# Edits to a minibinder against a DUF5348 domain-containing protein

The target is a DUF5348 domain-containing protein from Bacillales.

Target sequence: MSRGILVFDQSEQEWRAWIGQEAYYIVQGDTFELRVQNRYFRAFLEKDWEWFVTLNYEVVFTLHPQEVYKIRINKQHHMKVGTPF

Starting binder sequence: NSKEFKMTKKEFERFARRVIKASGHENMLPYDLKKFLETKDPKSGAGMYFNQLVDMGISSNFSEEEAKKIVEEEMKAYVEEHKEEAEEEERLLQ

The two are predicted to dock like this:
Amino acid sequence: MSRGILVFDQSEQEWRAWIGQEAYYIVQGDTFELRVQNRYFRAFLEKDWEWFVTLNYEVVFTLHPQEVYKIRINKQHHMKVGTPF
Amino acid sequence: NSKEFKMTKKEFERFARRVIKASGHENMLPYDLKKFLETKDPKSGAGMYFNQLVDMGISSNFSEEEAKKIVEEEMKAYVEEHKEEAEEEERLLQ
Repeated sequence: MSRGILVFDQSEQEWRAWIGQEAYYIVQGDTFELRVQNRYFRAFLEKDWEWFVTLNYEVVFTLHPQEVYKIRINKQHHMKVGTPF
Repeated sequence: NSKEFKMTKKEFERFARRVIKASGHENMLPYDLKKFLETKDPKSGAGMYFNQLVDMGISSNFSEEEAKKIVEEEMKAYVEEHKEEAEEEERLLQ
């Protein structure tokens, strides 16, 4: 898995994974790992009223578009943004 | 209302700072950021983060010039905060 950051793209209203010099789409229904308190948890992304992830199938964790999160992704499971950085 | 919220200047400064901090030792070393500020090489790893942050500033209705100034100032602040690490890294690369 590749380490990076999860950043919200305000113009597209979508999450992006920034991995080195690459960006990947992170869309509703995607799974990745979210770092919380120096540990990584399996995170399943959804949107209802707000963006949130379900951590390890159990705990709801709200994602805030102005926050930046540390993540790990399997690049093979996500589409690369066609216009990289 | 279903209005798209734009970041104020203060919100954008804070957002840029969060991106830079989160990218620290994980994606970009203080020395790499220092070198970008000196060379402005857009092909460097730090240059990639700079360009993306500037694009996000433009999306919040900042001019390109204003967005660049804000991001550069936040990068300079980060490098200054980690000055000893950047200098040590530079010595190790002699």

All structures and binding outcomes here are computed, and none is measured.

## Step 1: Arg18Leu/Ala22Tyr

In binder helix 1, Arg18 forms a salt bridge with target Glu67, hydrogen-bonds to the Gln66 backbone and rests on Val68. Binder Ala22 grazes target Ile5, Val68 and Lys70. The binder bearing both edits is predicted to stick far worse than the starting design. No reliable pose emerges. Lost charge pairing or crowding by tyrosine could be responsible.

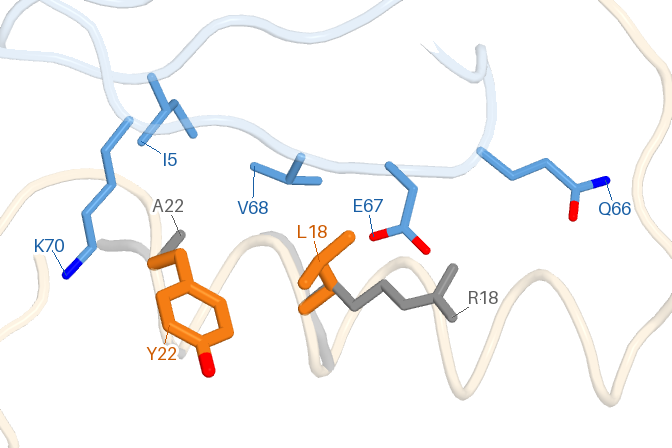
Arg18Leu/Ala22Tyr laid onto the earlier pose, with old side chains gray, new ones orange, and target Ile5, Gln66, Glu67, Val68 and Lys70 blue. Only one of the repeated predictions is pictured each time, with dashes for its possible hydrogen bonds; the description keeps to bonds found in a majority of the models.

## Step 2: Glu11Gln

This edit neutralizes a helix 1 residue that only brushes target Gln66. Predicted binding is looser. The binder cannot be placed with confidence, and so faint a contact does not explain the loss.

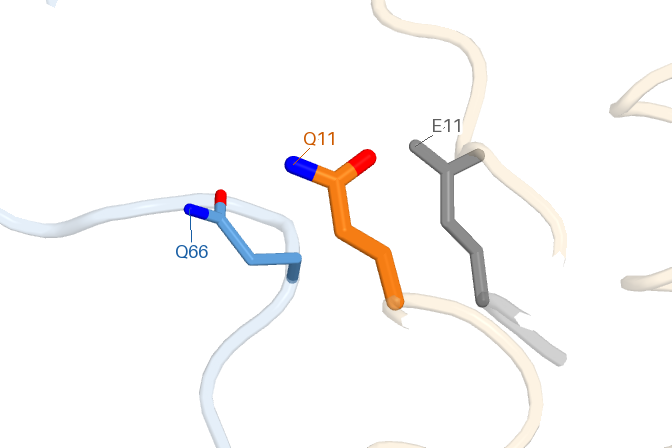
Glu11Gln beside target Gln66.

## Step 3: Glu26Ser

Binder Glu26, in helix 1, forms salt bridges with target Arg3, Arg35 and Lys70. If it becomes serine, the complex is expected to be far less stable. The pose is uncertain, but a short, neutral side chain presumably cannot satisfy this basic cluster.

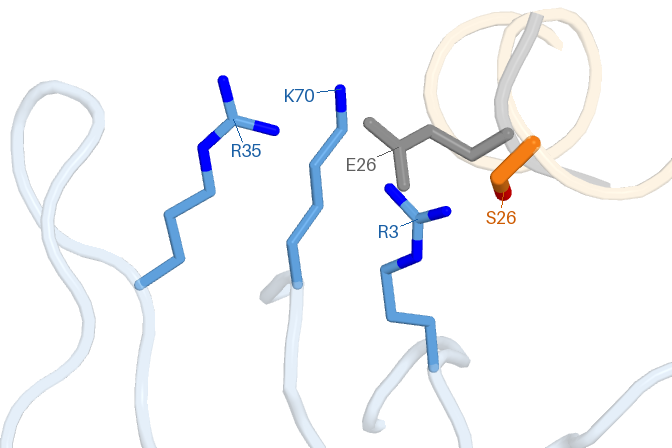
Glu26Ser with target Arg3, Arg35 and Lys70.

## Step 4: Tyr49Gln/Gln52Met

Both original residues, in binder helix 3, lie against target Trp18, and the tyrosine also hydrogen-bonds to the target Gly20 backbone. With these edits, the modelled complex seems far more loosely bound. It has no dependable pose. Loss of aromatic packing is a plausible cause, although the edits are not separated here.

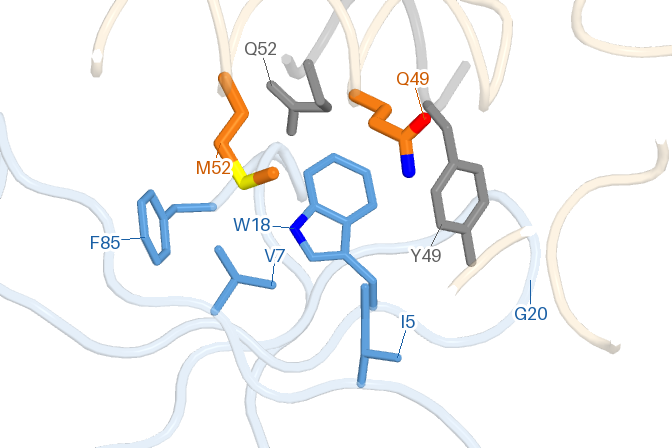
Tyr49Gln/Gln52Met with target Ile5, Val7, Trp18, Gly20 and Phe85.

## Step 5: Phe5Arg/His25Glu

Phe5, in a binder loop, skims target Gln10, while His25 in helix 1 has no lasting target contact. The binder carrying this pair is predicted to stick far better than the starting design, and it becomes the best design so far.

Glu25 forms a salt bridge with target Lys70, whereas Arg5 finds no steady partner. Binder Ala22 and Glu26 gain packing against target Ile5, while Phe15 loses target Val68 and Met56 loses target Val7. Extra negative charge by the basic cluster may help, but neither edit is tested alone.

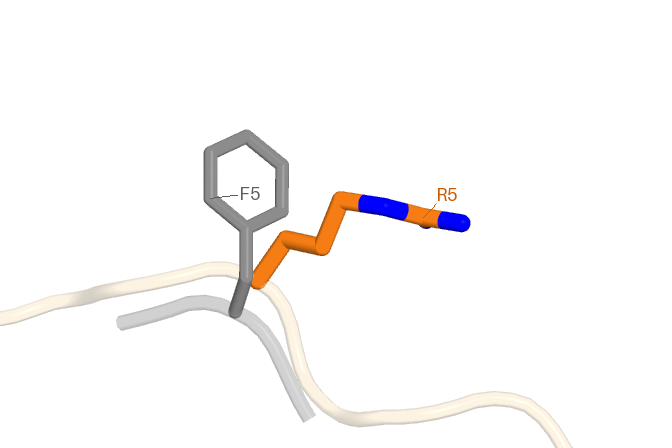
Phe5Arg, with no target residue near enough to draw.

## Step 6: Tyr49Lys

Binder Tyr49 now lies against target Trp18, Gly20 and Phe85, keeping its backbone hydrogen bond. For the lysine variant, computed binding is far looser than for the best design so far. No clear pose results. A flexible, charged chain is probably a poor substitute for a ring on this largely nonpolar surface.

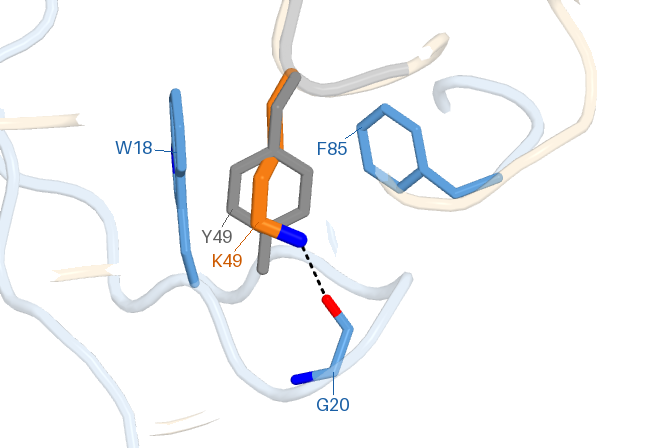
Tyr49Lys with target Trp18, Gly20 and Phe85.

## Step 7: Glu26Asp

This edit shortens the binder acid that pairs with target Arg3, Arg35 and Lys70 and lies over Gly4 and Ile5. With aspartate in place, the complex is expected to be much less stable. Asp26 keeps only the Lys70 salt bridge, and binder Asn27 loses target Gly20. The position appears to need reach as well as charge.

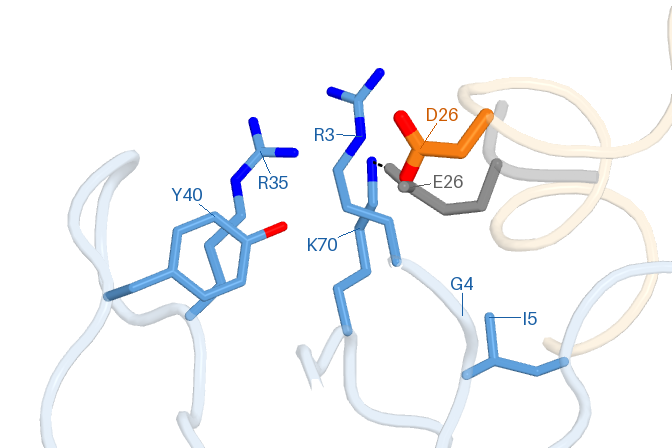
Glu26Asp with target Arg3, Gly4, Ile5, Arg35, Tyr40 and Lys70.

## Step 8: Gly45Asn

Gly45, in binder helix 3, sits at the edge of contact with target Gln21. With asparagine, the modelled complex seems more loosely bound. Asn45 packs against and hydrogen-bonds to Gln21, but binder Asn27 loses its hold on target Gly20. Adding a side chain may disturb the neighbouring fit.

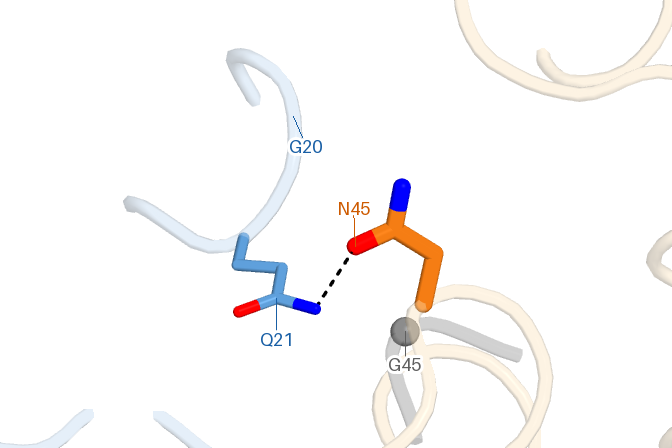
Gly45Asn with target Gly20 and Gln21.

## Step 9: Arg18Tyr/Ser23Val

Binder Arg18 engages target Gln66, Glu67 and Val68, while Ser23, also in helix 1, lightly touches target Ile5. The edited binder is predicted to stick worse than the best design so far. Tyr18 only grazes target Glu67 and Val68, while Val23 meets target Trp18 and helix 3 gains contacts with target Gln21 and Glu22. Losing arginine's salt bridge and hydrogen bond may outweigh these gains, though either edit could contribute.

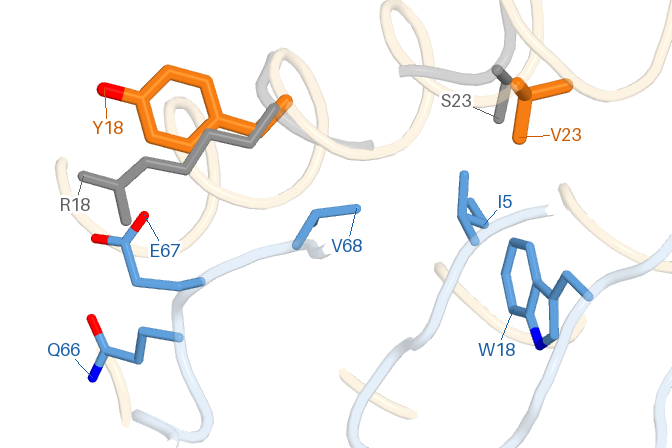
Arg18Tyr/Ser23Val with target Ile5, Trp18, Gln66, Glu67 and Val68.

## Step 10: Ala22Ser

This edit adds a hydroxyl to binder Ala22, which rests on target Ile5. Predicted binding is far looser. Ser22 contacts both Ile5 and Val68 of the target, so the cost may come from holding a polar group against hydrophobic side chains.

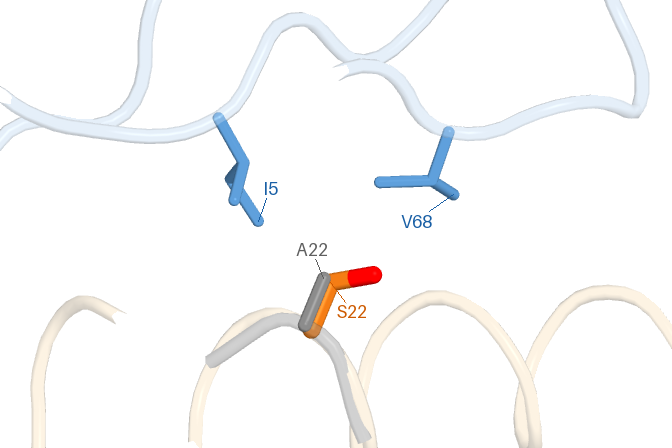
Ala22Ser with target Ile5 and Val68.

## Step 11: Tyr49Phe

This edit removes the hydroxyl from binder Tyr49, which touches target Trp18, Gly20 and Phe85 and hydrogen-bonds to the Gly20 backbone. Once the binder acquires it, the complex is expected to be more stable, and the edit is carried forward.

Phe49 settles against target Ile5 and Trp18. Binder Val19 moves from target Trp18 to Val7, and binder Asn27 gains target Trp18 and Ile19. A wholly nonpolar ring seems to suit this patch well enough to offset the lost hydrogen bond.

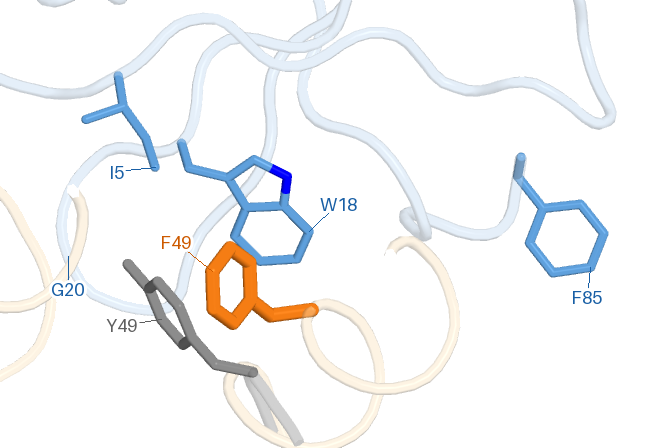
Tyr49Phe with target Ile5, Trp18, Gly20 and Phe85.

## Step 12: Glu26Trp/Gln52Ile

Binder Glu26 pairs with the basic cluster. Binder Gln52 now hydrogen-bonds to target Trp18 and the backbone of Val7 and Phe8, and lies against Asp9 and Arg16. With both replaced, the modelled complex seems far more loosely bound. Trp26 covers the cluster without salt bridges, and Ile52 touches only target Asp9. Nonpolar bulk apparently cannot replace the polar bonds, though each edit's share is unknown.

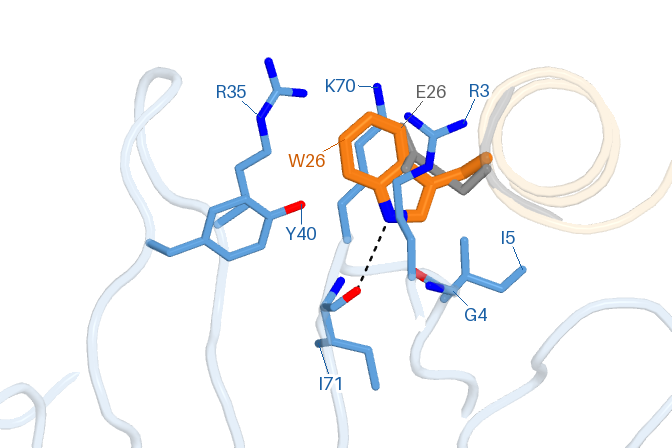
Glu26Trp with target residues including Arg3, Ile5, Arg35, Tyr40 and Lys70.

## Step 13: Phe15Leu/Glu26Arg

In binder helix 1, Phe15 leans on target Gln66, and Glu26 pairs with target Arg3, Arg35 and Lys70. The binder bearing these edits is predicted to stick far worse. Its placement is unresolved. Repulsion between Arg26 and the basic cluster is a likely factor, but the leucine's effect cannot be separated.

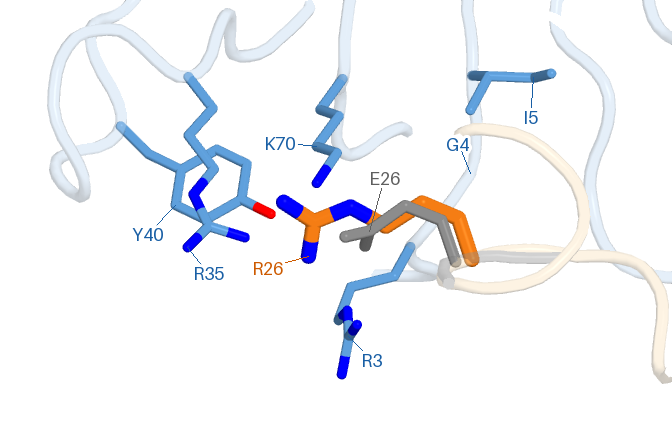
Glu26Arg laid onto the earlier pose, near target Arg3, Ile5, Arg35, Tyr40 and Lys70.

## Step 14: Met7Gln

Met7, in a binder loop, lies against target Gln66. For the glutamine variant, computed binding is much looser. Gln7 hardly reaches Gln66, and binder Met48 loses packing against target Trp18 as Gln52 gains it. The more hydrophobic methionine may help seat the loop.

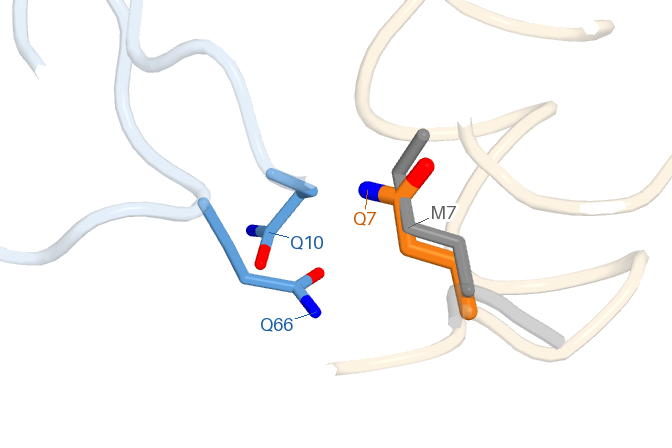
Met7Gln with target Gln10 and Gln66, the old binder laid onto the new pose.

## Step 15: Met48Ile

Met48, in binder helix 3, rests on target Trp18. If it becomes isoleucine, the complex is expected to be far less stable. Ile48 still touches Trp18, so the contacts do not explain the result. A stiffer, β-branched side chain may fit the helix or the ring less well.

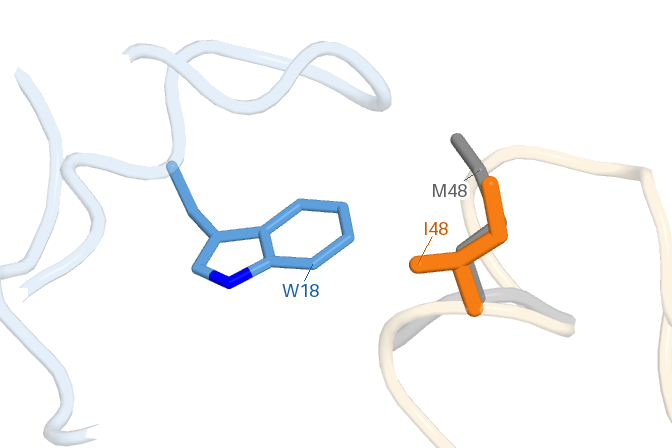
Met48Ile beside target Trp18.

## Step 16: Asn27Ile

Binder loop residue Asn27 contacts target Trp18, Ile19 and Gly20, hydrogen-bonding to the Gly20 backbone. With isoleucine, the modelled complex seems more loosely bound. Ile27 meets target Ile5, Trp18 and Gly20 without that bond, the pose shifts, and binder Met28 loses target Trp18 and Gln21. The amide probably helps align this loop.

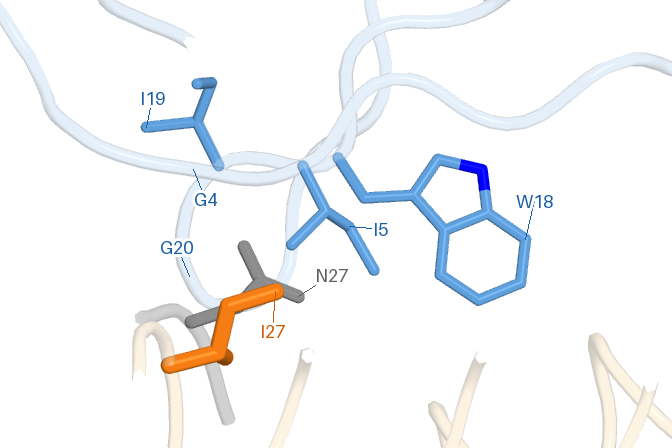
Asn27Ile with target Gly4, Ile5, Trp18, Ile19 and Gly20.

## Step 17: Gly45Ser

Binder Gly45 now brushes target Trp18 and Gln21. The binder bearing serine is predicted to stick far worse than the best design so far. Ser45 hydrogen-bonds to Gln21, but the pose shifts, separating binder Ala22 from target Val68 and binder Glu26 from target Gly4. As with asparagine, a side chain here seems to buy a local bond at the expense of the wider fit.

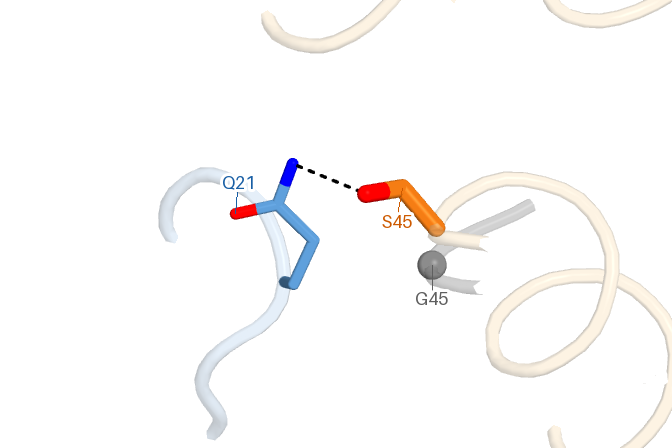
Gly45Ser with target Gln21, the old binder laid onto the new pose.

## Step 18: Phe49Gln

Binder Phe49 sits against target Ile5 and Trp18. For this edit, predicted binding is far looser. Gln49 keeps Trp18 but loses Ile5, and binder Asn27 and Met28 come away from Trp18. Together with the other variants here, this suggests a need for an aromatic ring.

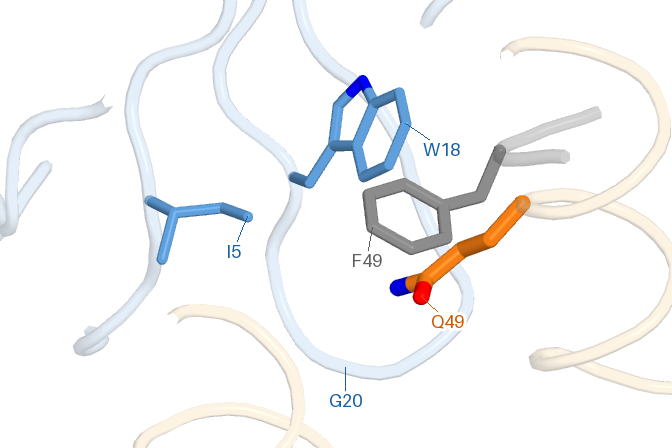
Phe49Gln with target Ile5, Trp18 and Gly20.

## Step 19: Ser23Ala

Binder Ser23 makes only glancing contact with target Ile5. With alanine in its place, the complex is expected to be more stable, and the edit is kept. Ala23 touches Ile5 just as lightly. Binder Ser2 gains target Glu50 and binder Asn27 bonds to the target Arg3 backbone, while Asn27 and Met28 lose target Trp18. The local contact does not explain the gain, which may reflect alanine's preference for helices.

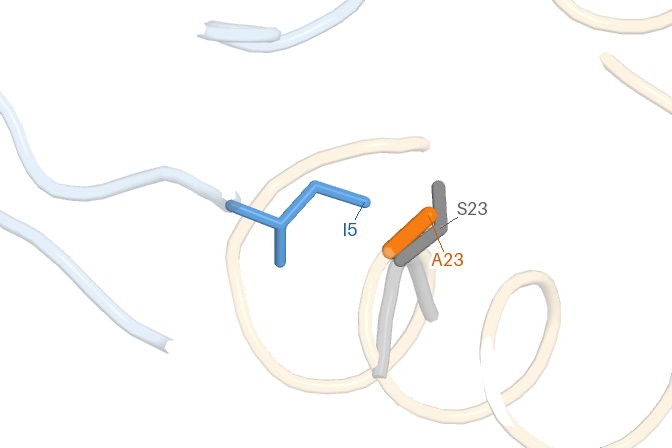
Ser23Ala beside target Ile5.

## Phe5Arg/Ser23Ala/His25Glu/Tyr49Phe

The best design overall combines the edits of steps 5, 11 and 19. It has a confidently modelled interface and is predicted to bind far better than the starting design.

Final binder sequence: NSKERKMTKKEFERFARRVIKAAGEENMLPYDLKKFLETKDPKSGAGMFFNQLVDMGISSNFSEEEAKKIVEEEMKAYVEEHKEEAEEEERLLQ

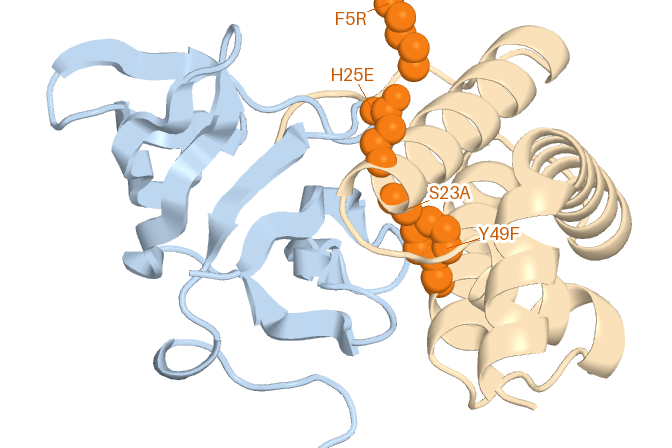
The final complex, with the target pale blue, the binder pale orange and side chains that differ from the start as orange spheres.

## What the predictions favor

At the target's basic cluster of Arg3, Arg35 and Lys70, the predictions favor glutamate at binder position 26, where even aspartate falls short. Binder Glu25 adds a salt bridge, though its benefit is seen only together with Arg5. Around target Ile5, Trp18 and Val68, they favor nonpolar binder side chains: phenylalanine at 49, flexible methionine at 48 and small alanines at 22 and 23.

They also favor keeping binder Met7 against target Gln66, Asn27 near the target backbone, glycine at 45 and, for unclear reasons, Glu11. Binder Arg18, paired with target Glu67, and Gln52, bonded to the target strand at Val7 and Phe8, look worth retaining, although both are changed only in paired edits.

The changes to avoid are shortening, neutralizing or reversing the acid at binder position 26, placing polar groups at 22 or 49, and adding a side chain at 45, even one that makes a new hydrogen bond.